Side-chain replacements in a minibinder against a Dokdonia LTXXQ motif family protein

The target is an LTXXQ motif family protein from Dokdonia: MKKIIIIVLLAFTTFANAQRPNKEKVKALKIAHITERVALSSEEAQAFWPVYNTHESNMENLRRQERKLLSDLKNNFDQLSEEESKTALNTLSKLSQDKLNEKERLITQLKDIISSKKILTLLKAEEDFKRVLFDQIRKRRGKFGNRSNGGM

The starting minibinder is: MTAKELRKRLRASAENGDDSIIIELREKGLAESSIQLLIKQAMDSSSAEEFLENAKEGAEIVLDYADDYVEILATYDLLDFLEEVEEDSQ

A model of the two together, with the target as the first chain:
Amino acid sequence: MKKIIIIVLLAFTTFANAQRPNKEKVKALKIAHITERVALSSEEAQAFWPVYNTHESNMENLRRQERKLLSDLKNNFDQLSEEESKTALNTLSKLSQDKLNEKERLITQLKDIISSKKILTLLKAEEDFKRVLFDQIRKRRGKFGNRSNGGM
Amino acid sequence: MTAKELRKRLRASAENGDDSIIIELREKGLAESSIQLLIKQAMDSSSAEEFLENAKEGAEIVLDYADDYVEILATYDLLDFLEEVEEDSQ
């Protein structure tokens, strides 16, 4: 009940925040999704979220670097030298390893906080999160879409 | 092609099996996952404007959580296509 109210309130604040409405909304939706799916107790949540939020920040930074590199490669592919191609491959390989290292660090840290079964549930919940976002968009437009200015 | 035309044709594919738009999107180089995203947003939207906004938001979500290079590149192709559709709709 309280989590639904938080989601609705955050949706309203995202309209007031011009350039980045989706990040705050996405964060609120993910918090609600993970809390429900993993069944975090209040004590578990207090220890879990600082660790998970740091992990998400680190992953976002790595994903942003990867997206930028791939976008640059896409836009300049015909003009790449062999040296530039080798450098790009090495960078992509390092980013892949860094993402793996970050995922492994998360699991290691969480073993002291929640059960291994809850960690497995988290991994599944993360994979499903894209679908949750699409479903929430549809539900929002079915319930609250009339209040948006039609430009949603 | 406008967002209105695109949405109509995607809905016709899903409802009636008229796959002409699917073939066209494949010829433009869109990945099957991108085409499925477009179909879903066409069916779940109530207007062409909502369809386009939801499709762009869906593509941005994929970019934020993509873990492999093929998915990232495919999603940039989708965003390029949606920008073209937006321009054609103005």

Every structure and binding outcome here is a computed prediction, with no experimental measurement behind it.

The first variant combines L63I in the binder's helix 4 with D67G in the following loop. L63 rests against target R67 and makes a backbone hydrogen bond to it, while D67 forms salt bridges with target R63 and K103. The pair is predicted to diminish binding, and no reliable pose emerges. Glycine may cost both charge pairing and loop rigidity, though the replacements are not tested separately.

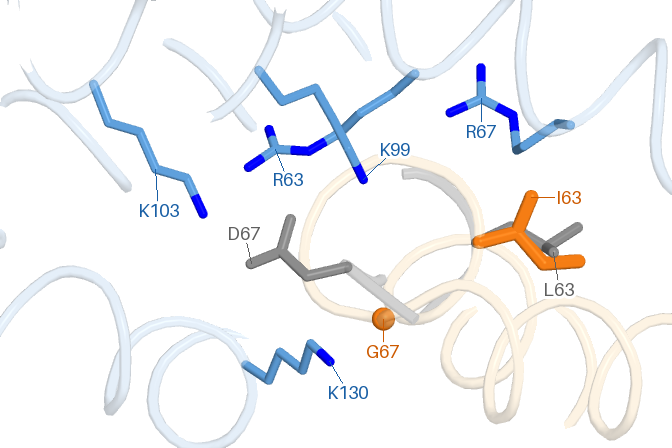
L63I and D67G on the earlier pose near target R63, R67 and K103, with old side chains gray, new ones orange and target residues blue. In every panel, a dashed line is a polar contact in that particular model; the text goes by what most predictions agree on, which may be fewer bonds.

Again from the starting design, E71I replaces a helix 5 glutamate that has no stable target contact. This is predicted to boost binding greatly, and the variant becomes the incumbent. I71 only grazes target R138, but the pose shifts, bringing binder S33 against target R138 and binder K40 against target Q136 and R140. The benefit is probably indirect, coming from how the binder seats itself.

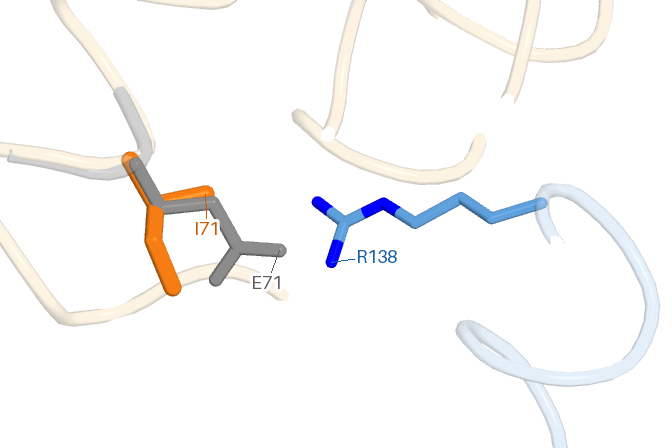
E71I near target R138, with the old binder laid onto the new pose.

D67W replaces the loop aspartate, which now pairs with target R63 and K130. The change is computed to be strongly unfavorable. Tryptophan reaches target F134, but the salt bridges disappear and binder K40 leaves target Q136 and R140. Aromatic packing seems a poor exchange for charge pairing here.

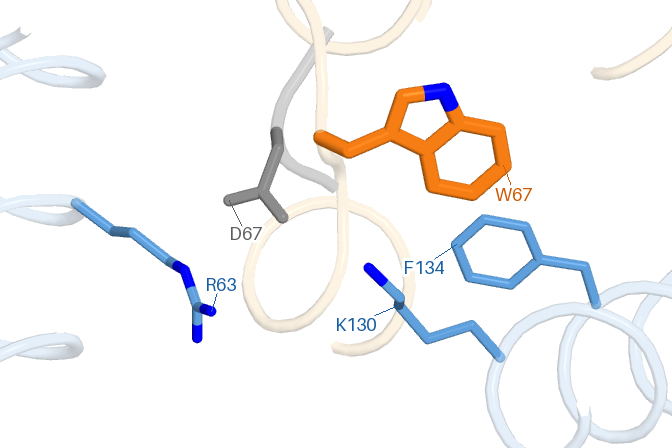
D67W with target R63, K130 and F134.

N54T and V62T both alter helix 4, where N54 touches target P21 and V62 touches target F134. Together they are predicted to diminish binding sharply. With no dependable pose, the cause is uncertain, but threonine would put a hydroxyl into a nonpolar contact at binder position 62.

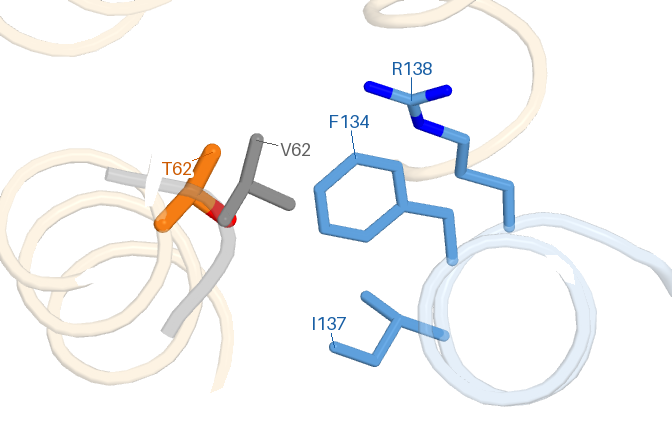
V62T on the earlier pose, beside target F134, I137 and R138.

The next variant pairs I61E with D67Y. I61, in helix 4, nestles among target residues including V26, L133 and I137, and D67 bridges to target R63 and K130. The computed effect is highly unfavorable, and the binder cannot be placed with confidence. Either a charge in the hydrophobic patch or the loss of the loop's acid could be responsible.

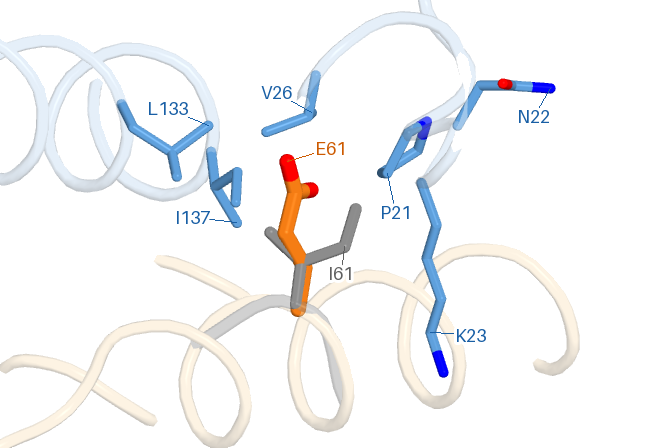
I61E on the earlier pose, among target V26, L133 and I137.

V62I comes with Y69R. V62 lies against target F134, while Y69, in helix 5, hydrogen-bonds to target E66 and touches target L70. This combination is predicted to boost binding and becomes the incumbent. I62 spans target F134, I137 and R138. R69 forms a salt bridge with target E66, lies along L70, and hydrogen-bonds to the target's S96 and L92 backbone. Fuller packing and complementary charge may both contribute.

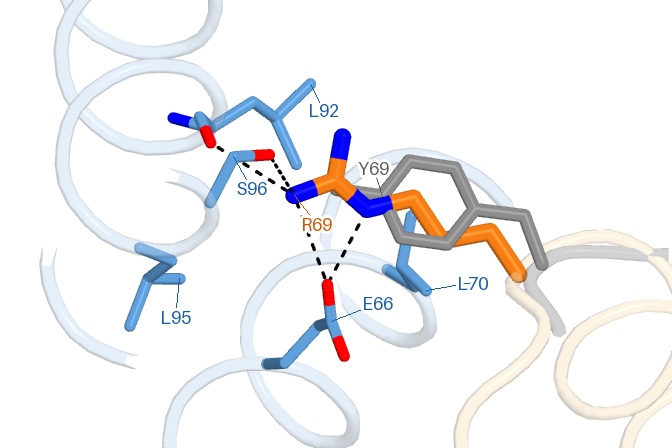
Y69R with target E66, L70, L92 and S96.

G58Y adds a ring where helix 4 just brushes target I137, and I72R replaces a helix 5 residue lying against target R67 and L70. The two are computed to be very unfavorable. In a shifted pose, Y58 meets target P21 and I137, while R72 pairs with target E66 but approaches the target's positive R63 and K99. Repulsion or added bulk may be what disrupts several helix 3 contacts.

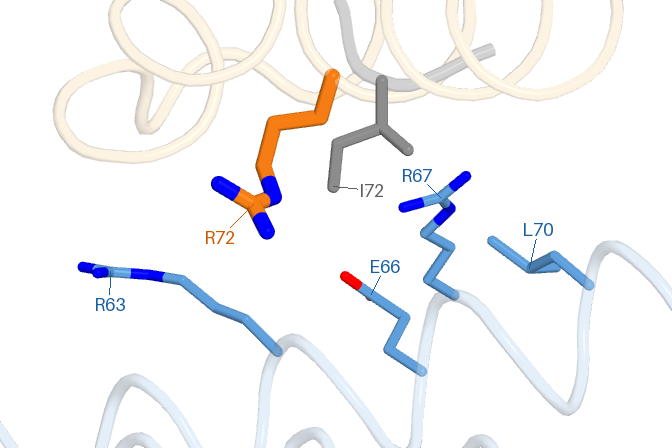
I72R with target R63, E66, R67 and L70.

R69E and L73E put acids on helix 5, where both old residues touch target L70 and R69 pairs with target E66. They are predicted to diminish binding greatly, leaving no trustworthy pose. Plausibly, E69 repels target E66 and E73 makes a poor partner for the target leucine.

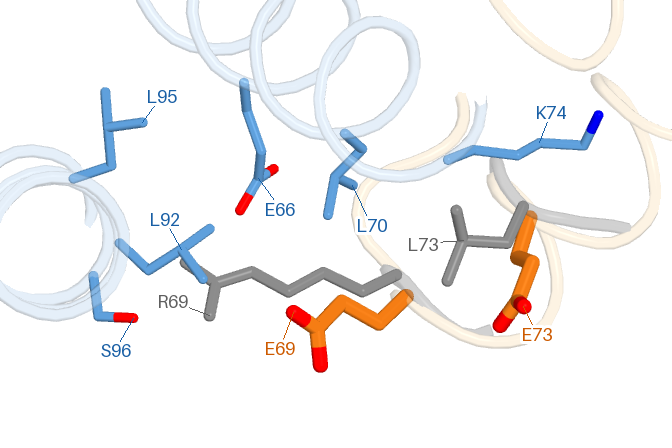
R69E and L73E on the earlier pose, near target E66, L70 and K74.

D67E lengthens the acid that pairs with target R63 and K130, while L73K replaces a leucine touching target L70. This variant is computed to be strongly unfavorable and has no well-defined pose. The loop may need aspartate's shorter reach, or lysine may be unwelcome beside the target's L70 and K74.

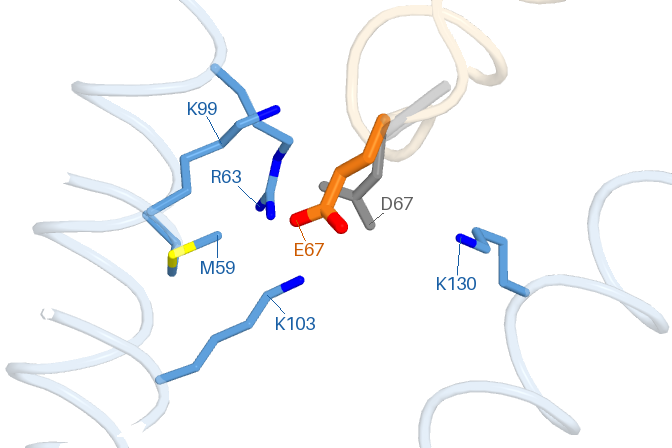
D67E on the earlier pose, near target R63, K99 and K130.

E27S changes a helix 2 residue with no lasting target contact. Predicted binding is essentially unchanged, so the incumbent stays. Serine makes no steady contact either, as expected outside the interface.

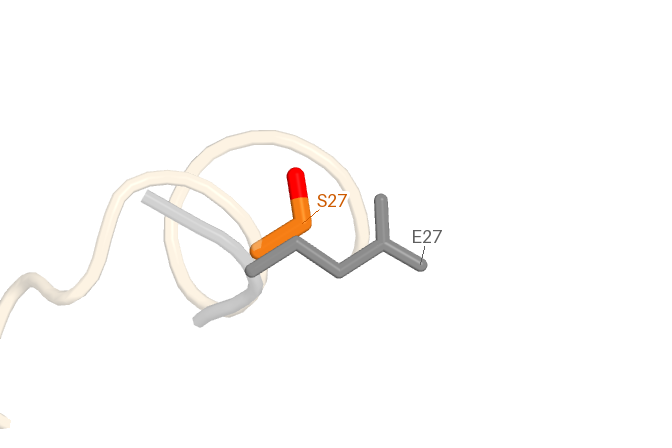
E27S, with no target residue close enough to draw.

In helix 3, Q36E replaces a glutamine that skims target R138. The computed effect is about neutral, and the replacement is not kept. Glutamate only brushes target R138 and K139, apparently too loosely to profit from their charge.

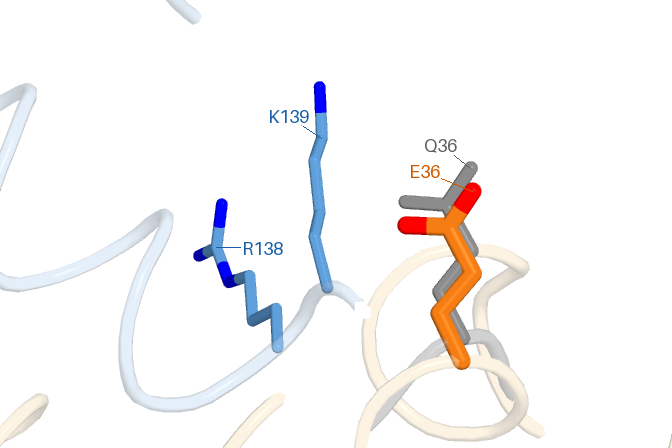
Q36E beside target R138 and K139.

N54H and L63Y return to helix 4, where N54 now touches target R20 and L63 sits against target R67. The prediction is for greatly diminished binding. No convincing pose is available, so contacts cannot show which replacement is responsible.

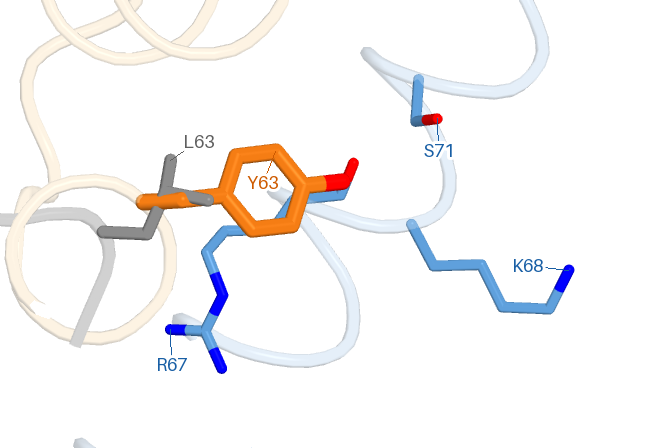
L63Y on the earlier pose, near target R67, K68 and S71.

N54W and I62Y introduce aromatics at the contact with target R20 and at the contact with target F134, I137 and R138, respectively. The pair is computed to be highly unfavorable. W54 spreads across target Q19, R20 and P21, but Y62 retains only F134, and binder S33 and L37 lose target R138. Tyrosine may be too large to let helix 3 settle alongside it.

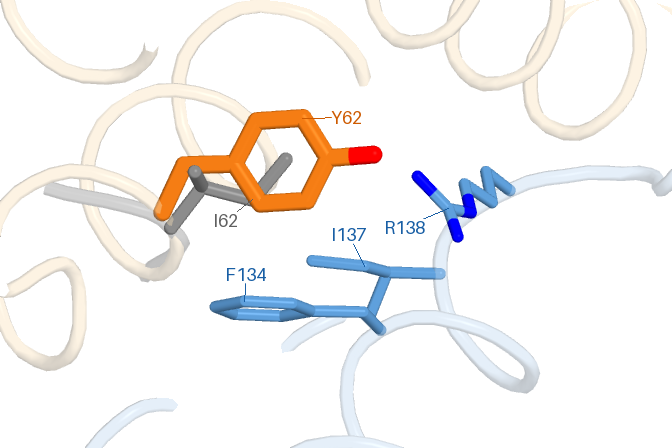
I62Y with target F134, I137 and R138.

I61E is now combined with Y76E. I61 covers the patch around target V26, L133 and I137, and Y76, in helix 5, touches target R67, S71 and K74. Predicted binding holds about level, and the incumbent remains. E61 keeps only target I137, but binder E76 and E60 form salt bridges with target R67, as binder D64 does with target R20. These may offset the lost packing. Evidently I61E can be tolerated, which casts suspicion on its earlier partner, D67Y.

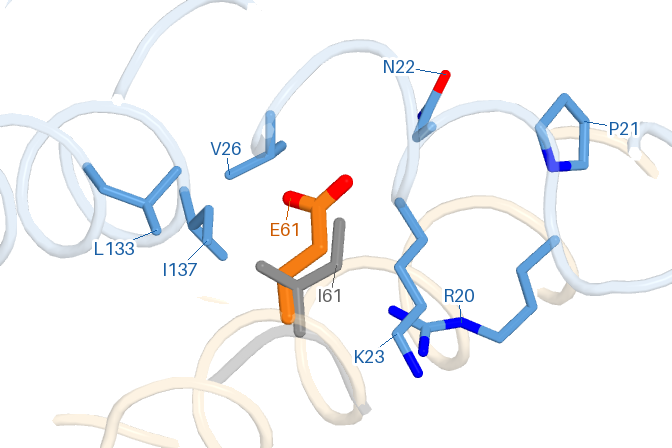
I61E with target R20, V26, L133 and I137.

L37W enlarges a helix 3 leucine resting on target I137 and R138. This alone is predicted to diminish binding severely. W37 holds only I137, and binder K40 loses target Q136, I137 and R138, suggesting that the ring props the helix away.

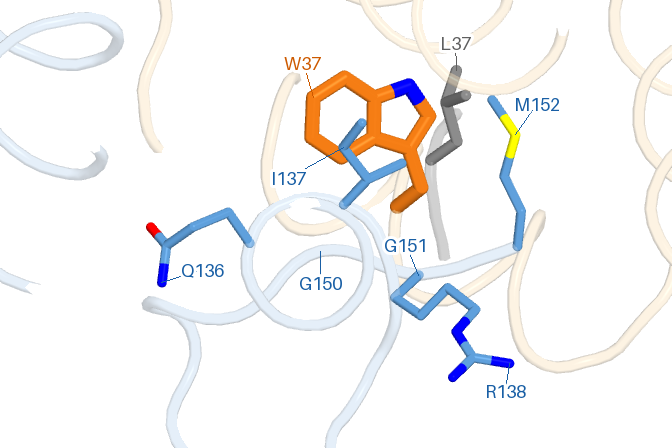
L37W with target Q136, I137 and R138.

One turn along, K40Y replaces a lysine that runs beside target Q136 through R140. The result is computed to be very unfavorable. Tyrosine keeps target I137, K139 and R140 but misses Q136 and R138. A flexible chain seems to follow this surface better than a ring, despite the positive charges nearby.

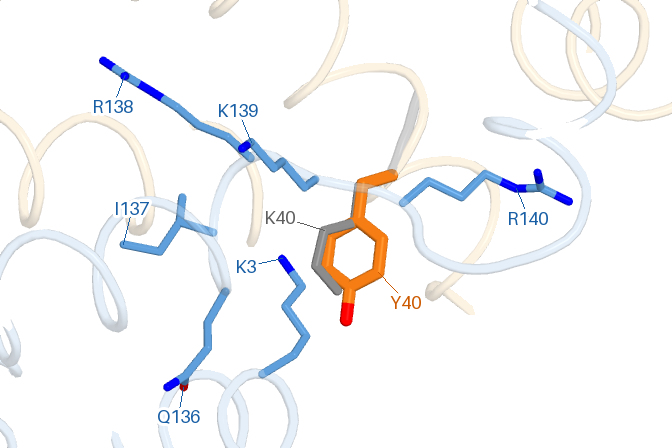
K40Y near target Q136 through R140, with the old binder laid onto the new pose.

Y65F and Y76L replace two tyrosines. Y65, in helix 4, contacts target V26, L133 and F134, and Y76 contacts target R67, S71 and K74. The variant is computed to be favorable and becomes the incumbent. F65 keeps the same partners, L76 trades target R67 for L70, and binder E60 pairs with target R67. Both new side chains plausibly suit their nonpolar neighbors better, though neither can be credited alone.

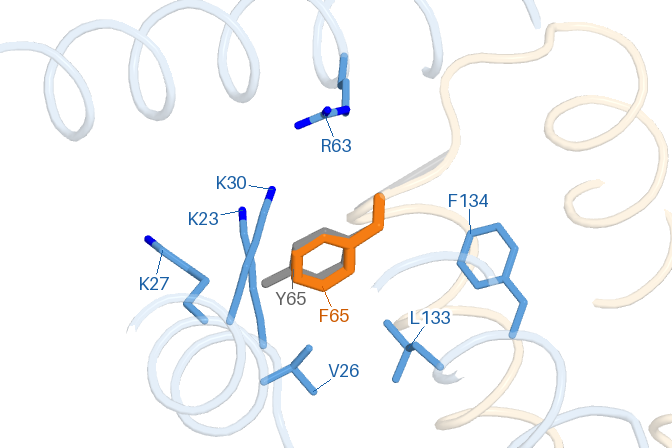
Y65F with target V26, L133 and F134.

R69E and L76E change the arginine paired with target E66 and the leucine lying on target L70, S71 and K74. They are predicted to diminish binding greatly. E76 gains a salt bridge to target R67, but E69 sits near the like-charged target E66 and lacks arginine's hydrogen bonds. Since an earlier variant tolerates E76, the charge reversal is the likelier cause.

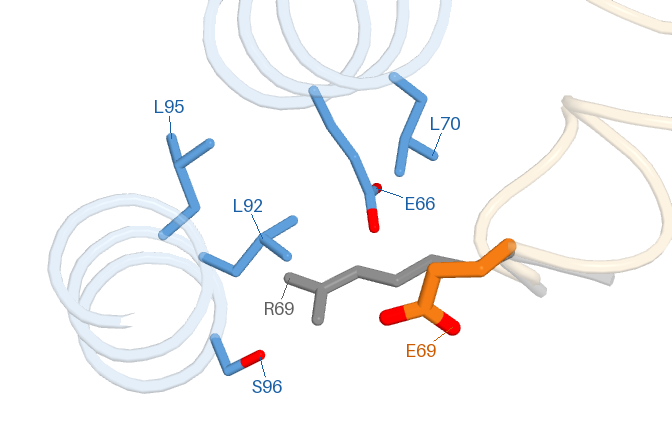
R69E with target E66, L70, L92 and S96.

The best design overall carries V62I, Y65F, Y69R, E71I and Y76L, which together are predicted to boost binding greatly over the start, with a confidently modelled interface. Its sequence is: MTAKELRKRLRASAENGDDSIIIELREKGLAESSIQLLIKQAMDSSSAEEFLENAKEGAEIILDFADDRVIILATLDLLDFLEEVEEDSQ

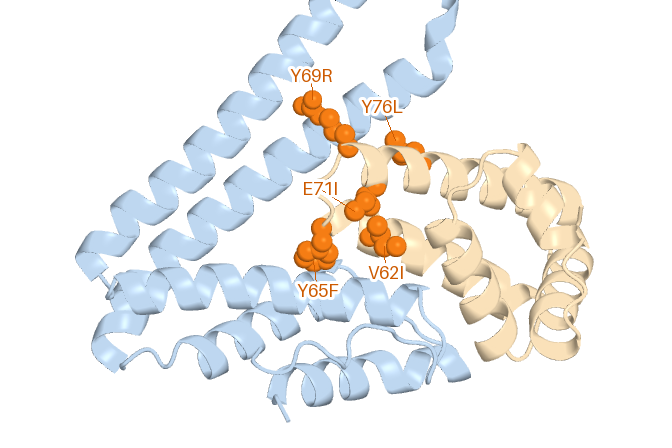
The final complex, with the target pale blue, the binder pale orange and side chains that differ from the start as orange spheres.

The predictions favor a binder that covers two hydrophobic areas. Binder L37, I61, I62 and F65 cover target V26, L133, F134 and I137, with the flexible binder K40 lying along the adjoining stretch. Binder I72, L73 and L76 supply aliphatic side chains around target L70. Isoleucine is also preferred to glutamate at binder position 71, although it makes little direct contact.

Around this packing, the predictions favor charges matched to their local partners. Binder D67 meets target R63 and K130, binder E60 meets target R67, and binder D77 and D80 meet target K74, while target E66 is best served by arginine at binder position 69. The clearest things to avoid are tryptophan at binder positions 37 and 67 and tyrosine at 40. Paired replacements also argue, less directly, against other changes to binder D67, an acid at 69, threonine or tyrosine at 62, and charged side chains at 72 or 73.